User: The target is methylated-DNA--[protein]-cysteine S-methyltransferase from Acidithiobacillaceae.

Target sequence: MDSSLGFSAPVPGIVSRWRYSVASIGTLTLEFCDAALIGLSPVFGQVEELPDLPADHPVAQALVAYAAGDFEAYERCRRRLLLRVLGTPFQQQVCRALQEIPLGQIRSYGELASRLQNTPRAVGQACRRNPIAILIPCHRVLAKDGLGGYAGEREGAALSYKKLLLQHEGVWHGQA

Starting minibinder: QESKEEMIANLTSESIAEMEEFIRRYPKSPKGEEYFEILFDHYLKTGDYVKAMELLQKYMALLAQ

This is the structural model for those sequences.
Amino acid sequence: MDSSLGFSAPVPGIVSRWRYSVASIGTLTLEFCDAALIGLSPVFGQVEELPDLPADHPVAQALVAYAAGDFEAYERCRRRLLLRVLGTPFQQQVCRALQEIPLGQIRSYGELASRLQNTPRAVGQACRRNPIAILIPCHRVLAKDGLGGYAGEREGAALSYKKLLLQHEGVWHGQA
Amino acid sequence: QESKEEMIANLTSESIAEMEEFIRRYPKSPKGEEYFEILFDHYLKTGDYVKAMELLQKYMALLAQ
């Protein structure tokens, strides 16, 4: 079965943008096409003026459960969400593989690359382009040490956020 | 590296406030970056993800100026 929703046809629905804040995981920007979530991104600076997503929305409920550490509830909510990855077939392939990584576990880019018969560099690029943070768990794939510097770069903030998510999931980041 | 661990071990409410003020004034400096890392890691280790996120958001806003 081939998904044509990733790139082949114009999206016919109404695109809307929202924000939602959960203190322990920050403010997130959300983008929907009709009912499908197509974007979820942490905000690491000035917050765009967007309407707040209603608290009873299924995505908000999943995020609240995640932030509370109620991971059983989170996984139930997450599996019922309608997610749509807009991107190339390879982007979609990587995002599907990411969704298979259980909470509390990590993978390397090399492991994913071997599984997807591609290079770690290509997988890393796809992970950095993941449009739906948290719910598609790119944070569970550890980067090779491409250190440029800490904080002061958007990639620096992404690394700090990744560390927070992993710590929250009970995965101690060290060389383990 | 050991210096970071020593600073983390000796954190007080007063030293945290001093480091936060330094970050506010000199966010792009190497010391400002170091203080951010120390405080962020401290909040993660103590489980205070609210303060960790607040620090991250403030720091990134300062860097964007």

Model: All structures and binding outcomes here are computed predictions, not measurements.

User: What does Met53Ile/Met60Pro do? Binder Met53 touches target Ser24, Ile25, Gly26, Tyr161 and Leu164, while Met60 touches target Phe44 and Ala157.

Model: The design is predicted to bind far more weakly than the start, with no reliable placement on the target. Proline probably disrupts the binder's fourth helix, though either mutation could contribute.

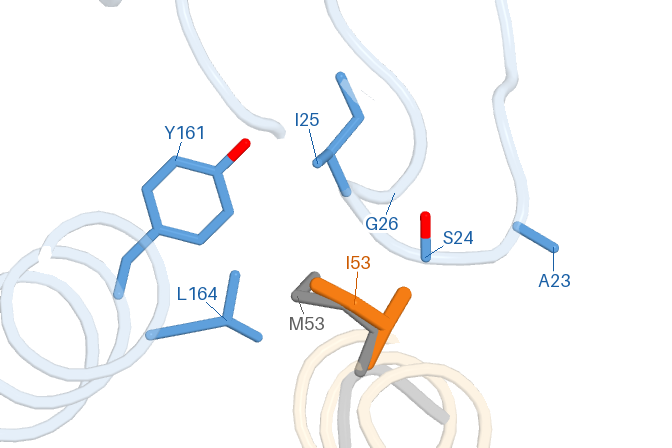
Met53Ile, with the old side chain gray, the new one orange, and target residues including Ile25, Tyr161 and Leu164 blue. Throughout, dashed lines are the polar contacts of just the one model drawn; the text goes by what most predictions agree on, which may be fewer bonds.

User: And Leu63Asp? Binder Leu63 has no consistent target contact.

Model: It ranks lower. Aspartate makes no lasting contact either, and binder Leu56 loses target Ser160. A negative charge near the helix's C-terminus may destabilize it.

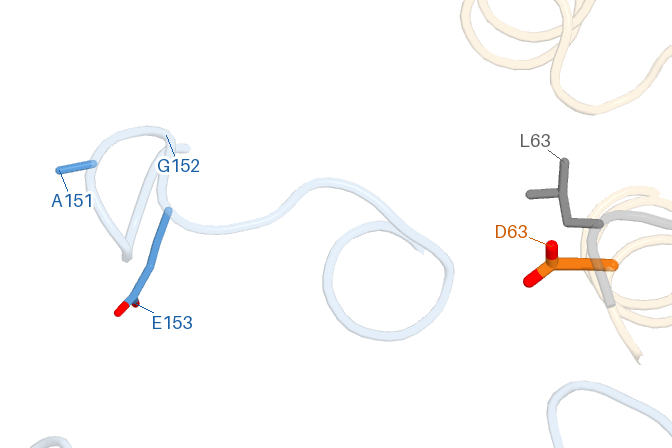
Leu63Asp with target Ala151, Gly152 and Glu153.

User: What about Leu44Met? Binder Leu44, in the third helix, rests against target Lys163 and Leu164.

Model: This is predicted to weaken binding greatly, leaving the binder's position uncertain. Both residues are hydrophobic, so leucine's branched shape probably matters.

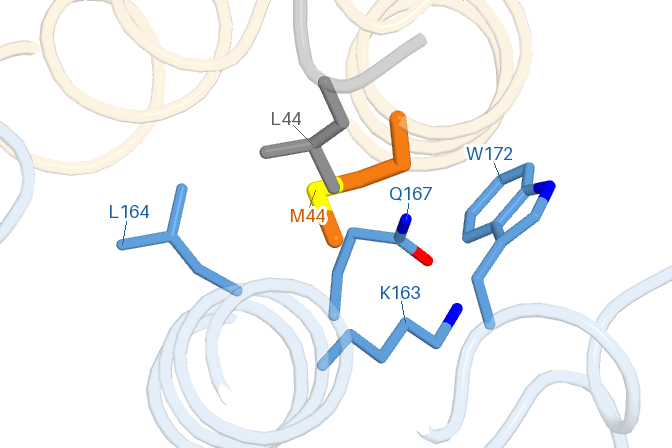
Leu44Met with target Lys163, Leu164, Gln167 and Trp172.

User: How does Glu33Met/Phe36Leu/Tyr49Leu/Leu56Tyr fare? Binder Glu33 has no stable contact, and Phe36 grazes target Ser160. Tyr49 meets target Ser24, Leu164, Gln167 and His168, and Leu56 meets target Phe44, Ala157 and Ser160.

Model: It ranks far lower, and no dependable complex emerges. Shrinking residue 49 while enlarging 56 may spoil the fit, but the effects cannot be separated.

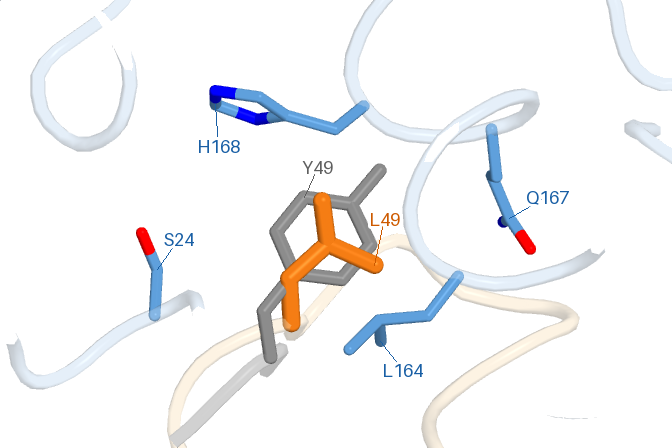
Tyr49Leu with target Ser24, Leu164, Gln167 and His168.

User: And Phe40Met? Binder Phe40 lies against target Ser160 and Leu164.

Model: Predicted binding is much weaker. Methionine only brushes Ser160, and binder Tyr49 and Met53 also lose Leu164, although Tyr49 gains a hydrogen bond to target Gln167's backbone. The phenylalanine ring probably seats the surrounding hydrophobic cluster.

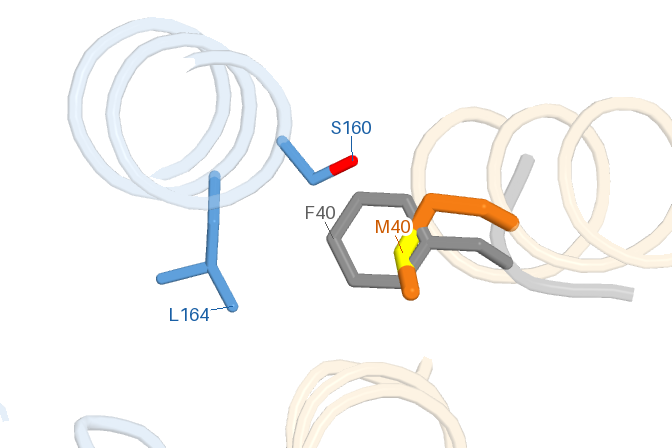
Phe40Met with target Ser160 and Leu164.

User: What of Phe36Tyr/Asp41Glu/Leu44Val/Leu56Tyr? Binder Asp41 forms a salt bridge with target Lys163, Phe36 skims target Ser160, and both leucines lean on that same target helix.

Model: The design ranks far lower and cannot be placed reliably. Altered side-chain lengths may upset both salt bridge and packing, though no mutation is isolated.

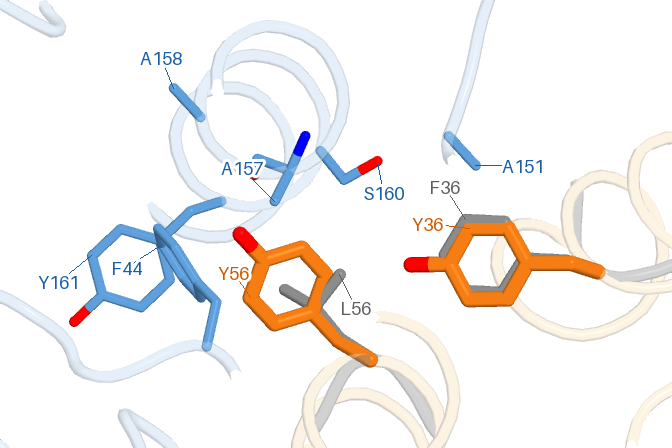
Leu56Tyr and Phe36Tyr overlaid on the earlier design's pose, with target Phe44, Ala157 and Ser160.

User: And Met53Gln, where methionine lies between target Ile25, Tyr161 and Leu164?

Model: It is predicted to bind far more weakly, with no settled arrangement. Glutamine is similar in size, but its polar amide probably suits this hydrophobic patch poorly.

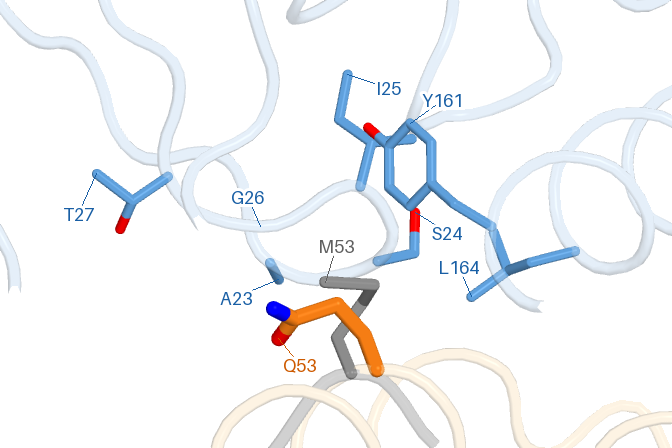
Met53Gln with target Ile25, Gly26, Tyr161 and Leu164.

User: What about Leu56Ile/Met60Ser? Both original residues touch target Phe44 and Ala157.

Model: It ranks lower. Ile56 keeps leucine's contacts, while Ser60 touches Phe44 and hydrogen-bonds to its backbone but loses Ala157. Binder Phe40 shifts from target Leu164 to Lys163. The new bond may not repay the lost packing.

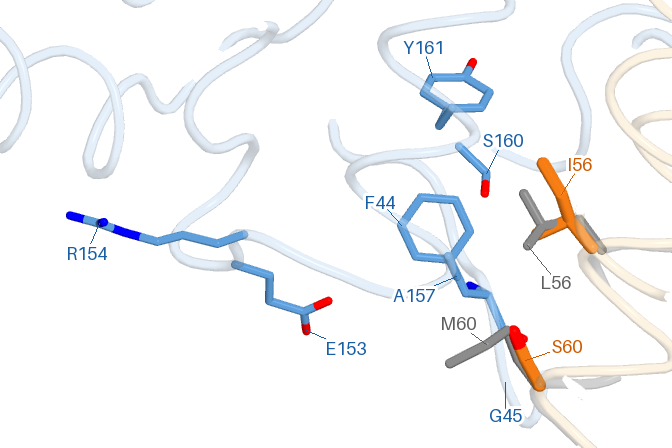
Leu56Ile/Met60Ser with target Phe44, Ala157 and Ser160.

User: How about Glu33Lys/Leu44Glu/Tyr49Trp/Leu63Met? Binder Leu44 and Tyr49 share target Leu164, while the other two lack consistent contacts.

Model: Predicted binding weakens sharply, and the docking is uncertain. A charge beside Leu164 or tryptophan's bulk could be responsible.

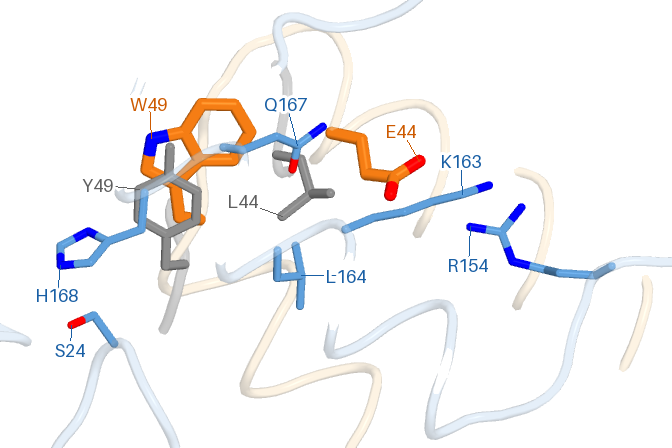
Tyr49Trp and Leu44Glu with target Lys163, Leu164 and His168.

User: And Leu44Met/Lys45Ser? Binder Leu44 contacts target Lys163 and Leu164, whereas Lys45 has no regular partner.

Model: It ranks far lower, without a trustworthy placement. Leu44Met alone does the same, so it probably explains the loss, and Lys45Ser offers no rescue.

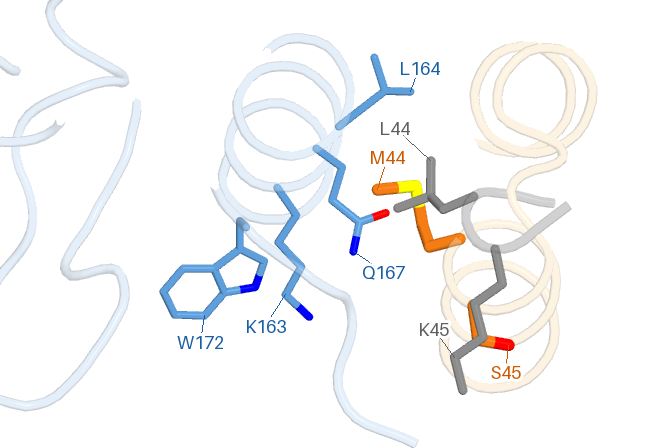
Leu44Met/Lys45Ser with target Lys163, Leu164 and Gln167.

User: What does Glu37Tyr/Tyr49Lys do? Binder Glu37 makes no lasting contact, while Tyr49 spans target Ser24, Leu164, Gln167 and His168.

Model: It is predicted to weaken binding. Lys49 retains only His168. Tyr37 touches target Gly156 and hydrogen-bonds to its backbone, and binder Phe36 and Met53 settle against target Ser160 and Phe44, respectively. These gains apparently cannot replace the ring at 49.

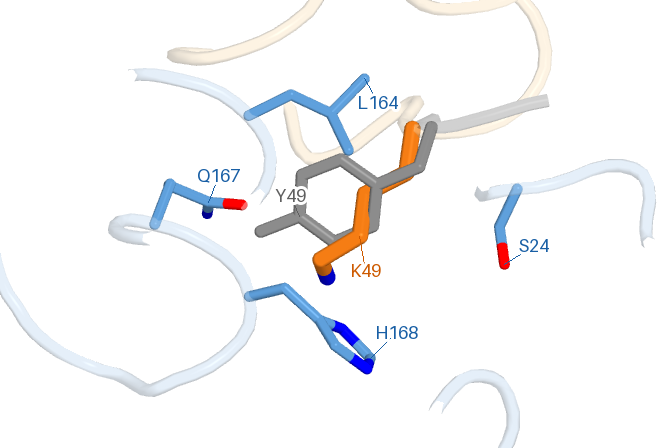
Tyr49Lys with target Ser24, Leu164, Gln167 and His168.

User: And Tyr49Phe/Leu56Tyr? Tyr49 has those same partners, and Leu56 sits against target Phe44, Ala157 and Ser160.

Model: This ranks far lower than the start, still the current lead. No clear binding mode emerges. Every design containing Leu56Tyr fares similarly, suggesting crowding there, although it never appears alone.

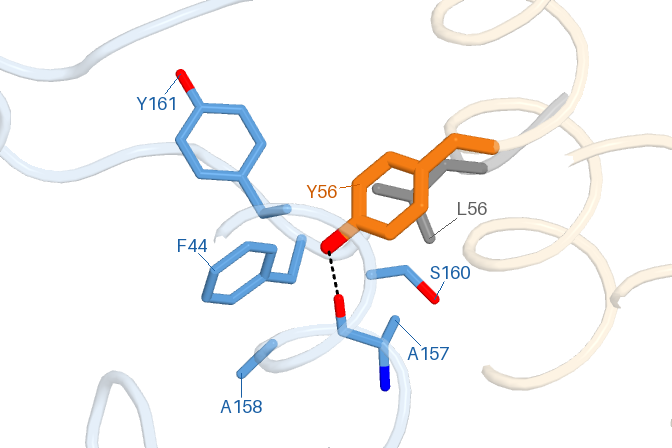
Leu56Tyr with target Phe44, Ala157 and Ser160.

User: What about Gln57Asn? Binder Gln57 only brushes the target loop at Val43, Phe44 and Gly45.

Model: It is predicted to bind more tightly and becomes the current lead. Asn57 hydrogen-bonds to Gly45's backbone, probably because the shorter side chain positions its amide better.

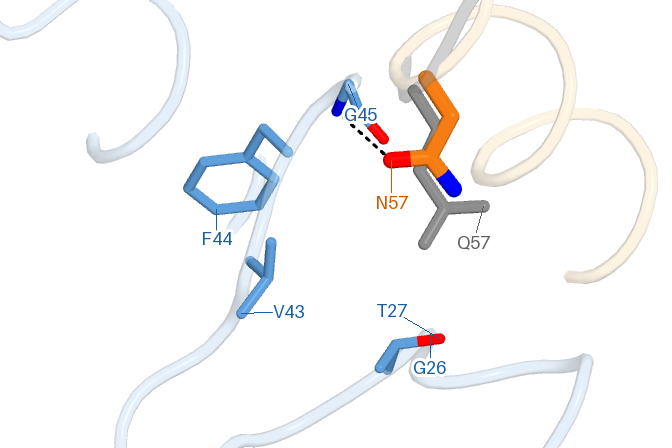
Gln57Asn with target Val43, Phe44 and Gly45.

User: Keeping Asn57, what does Gly47Arg/Tyr49Phe/Met60Gln/Ala61Ile do? Binder Gly47, in a loop, has no stable contact. Tyr49 covers the patch around target Leu164, Met60 meets target Phe44 and Ala157, and Ala61 grazes target Gly45.

Model: The design ranks higher, and all four mutations join the current lead. Arg47 hydrogen-bonds to target Gln167's backbone, and binder Leu44's backbone also bonds to Gln167. Ile61 rests against Gly45, while Phe49 and Gln60 preserve their predecessors' contacts. The added contacts plausibly help, but no single mutation can take credit.

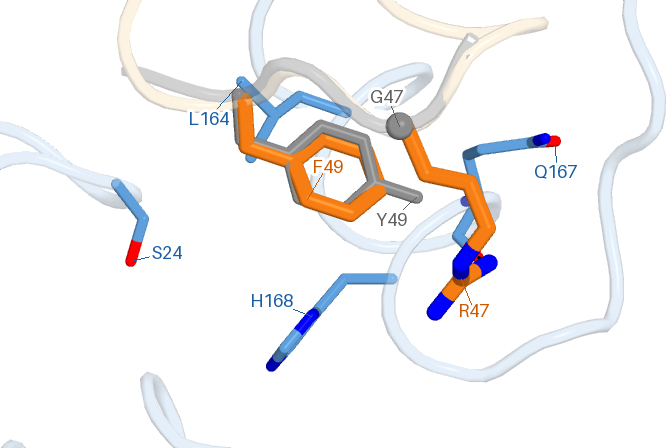
Tyr49Phe and Gly47Arg with target Ser24, Leu164, Gln167 and His168.

User: And Leu56Asp/Ile61Lys? Binder Leu56 touches target Phe44, Ala157 and Ser160, and Ile61 touches target Gly45.

Model: It is predicted to bind far more weakly than the current lead, with no credible docking. Charges are probably costly to bury against these uncharged residues.

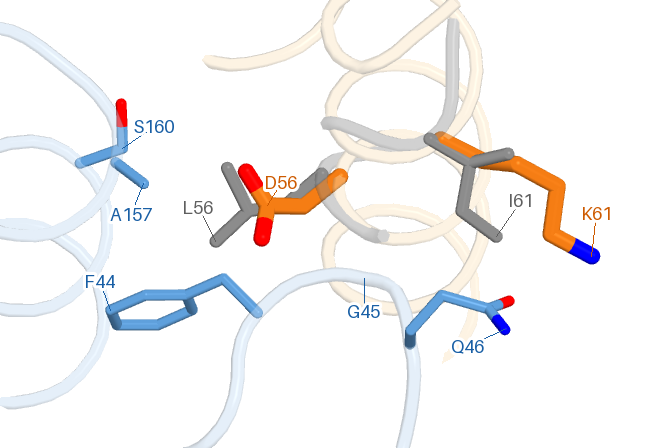
Leu56Asp/Ile61Lys overlaid on the earlier design's pose, with target Phe44, Gly45 and Ala157.

User: What of Ser15Lys/Ile38Leu, in the binder's second and third helices? Neither original residue consistently touches the target.

Model: The pair is predicted to strengthen binding and is carried forward. Neither new residue engages the target, so contacts do not explain the gain.

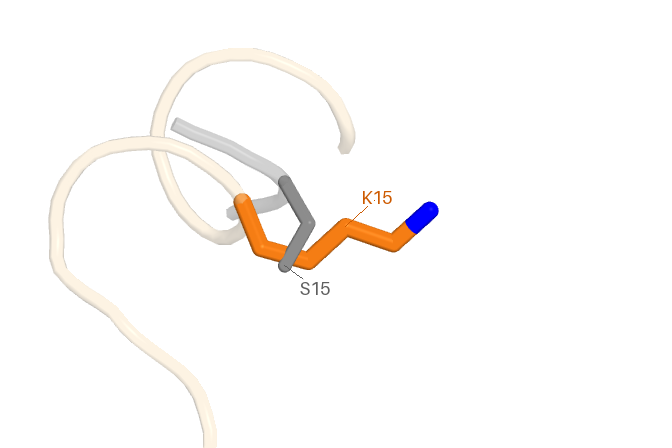
Ser15Lys, with no target residue near enough to draw.

User: How does Arg47Gly/Phe49Leu/Val50Thr/Met53Ile fare? Binder Arg47 bonds to target Gln167, Phe49 also touches it, Val50 meets target Ala23 and Ser24, and Met53 meets target Ile25, Gly26, Tyr161 and Leu164.

Model: It ranks far lower. Gly47 and Leu49 both lose Gln167, and Thr50 loses Ser24. These losses probably add up, and Ile53 may fit less well despite keeping methionine's partners.

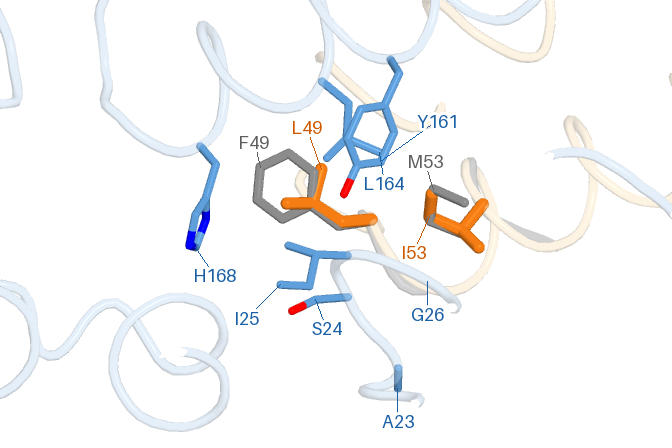
Met53Ile and Phe49Leu with target Ser24, Tyr161, Leu164 and His168.

User: And Lys45Ala/Lys58Glu? Binder Lys45 skims target Gln167, and Lys58 has no regular contact.

Model: It ranks about the same, so the current lead stays. Ala45 still skims Gln167 and Glu58 finds no partner, suggesting neither lysine contributes much.

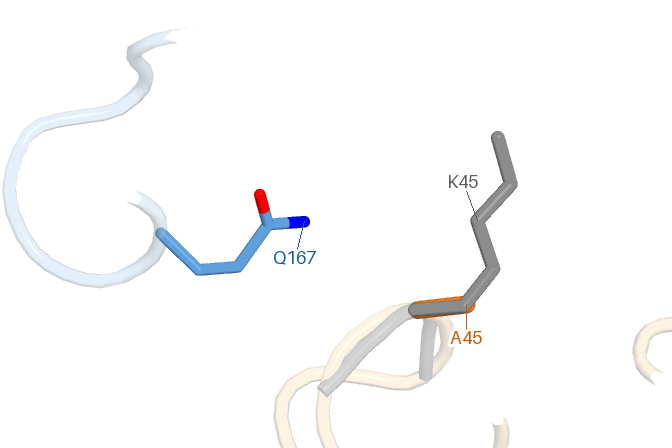
Lys45Ala with target Gln167.

User: Which design is best overall?

Model: The current lead, carrying Ser15Lys/Ile38Leu/Gly47Arg/Tyr49Phe/Gln57Asn/Met60Gln/Ala61Ile. It ranks far higher than the start, and its interface is confidently predicted.

Final sequence: QESKEEMIANLTSEKIAEMEEFIRRYPKSPKGEEYFELLFDHYLKTRDFVKAMELLNKYQILLAQ

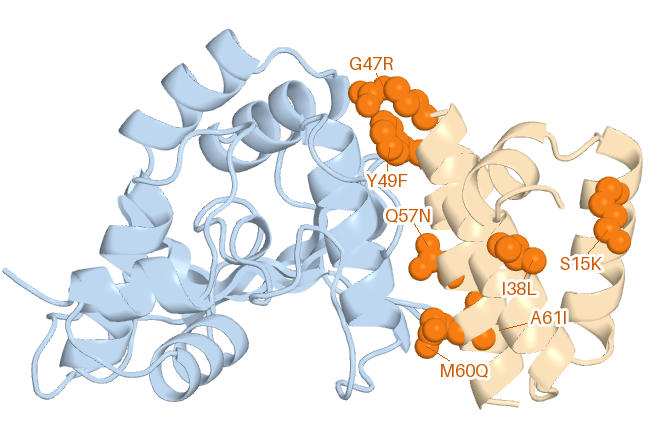
The final complex, with the target pale blue, the binder pale orange, and side chains that differ from the start as orange spheres.

User: What does this target want from a binder?

Model: The predictions favor a closely fitted hydrophobic cluster around target Leu164: binder Phe40, Leu44, Met53 and phenylalanine or tyrosine at 49. Binder Val50 extends it toward target Ala23 and Ser24, and Leu56 toward target Phe44 and Ala157, which Gln60 also covers.

Around that cluster, they favor binder Asp41 pairing with target Lys163, and the short amide of Asn57 bonding to target Gly45's backbone. Binder Arg47 reaching target Gln167 and Ile61 against target Gly45 are supported only as part of a group.

They disfavor methionine at binder positions 40 or 44, glutamine at 53 and aspartate at 63. Combined mutations also argue, less directly, against tyrosine at 56, charges at 44, 56 or 61, losing the ring at 49, and proline at 60.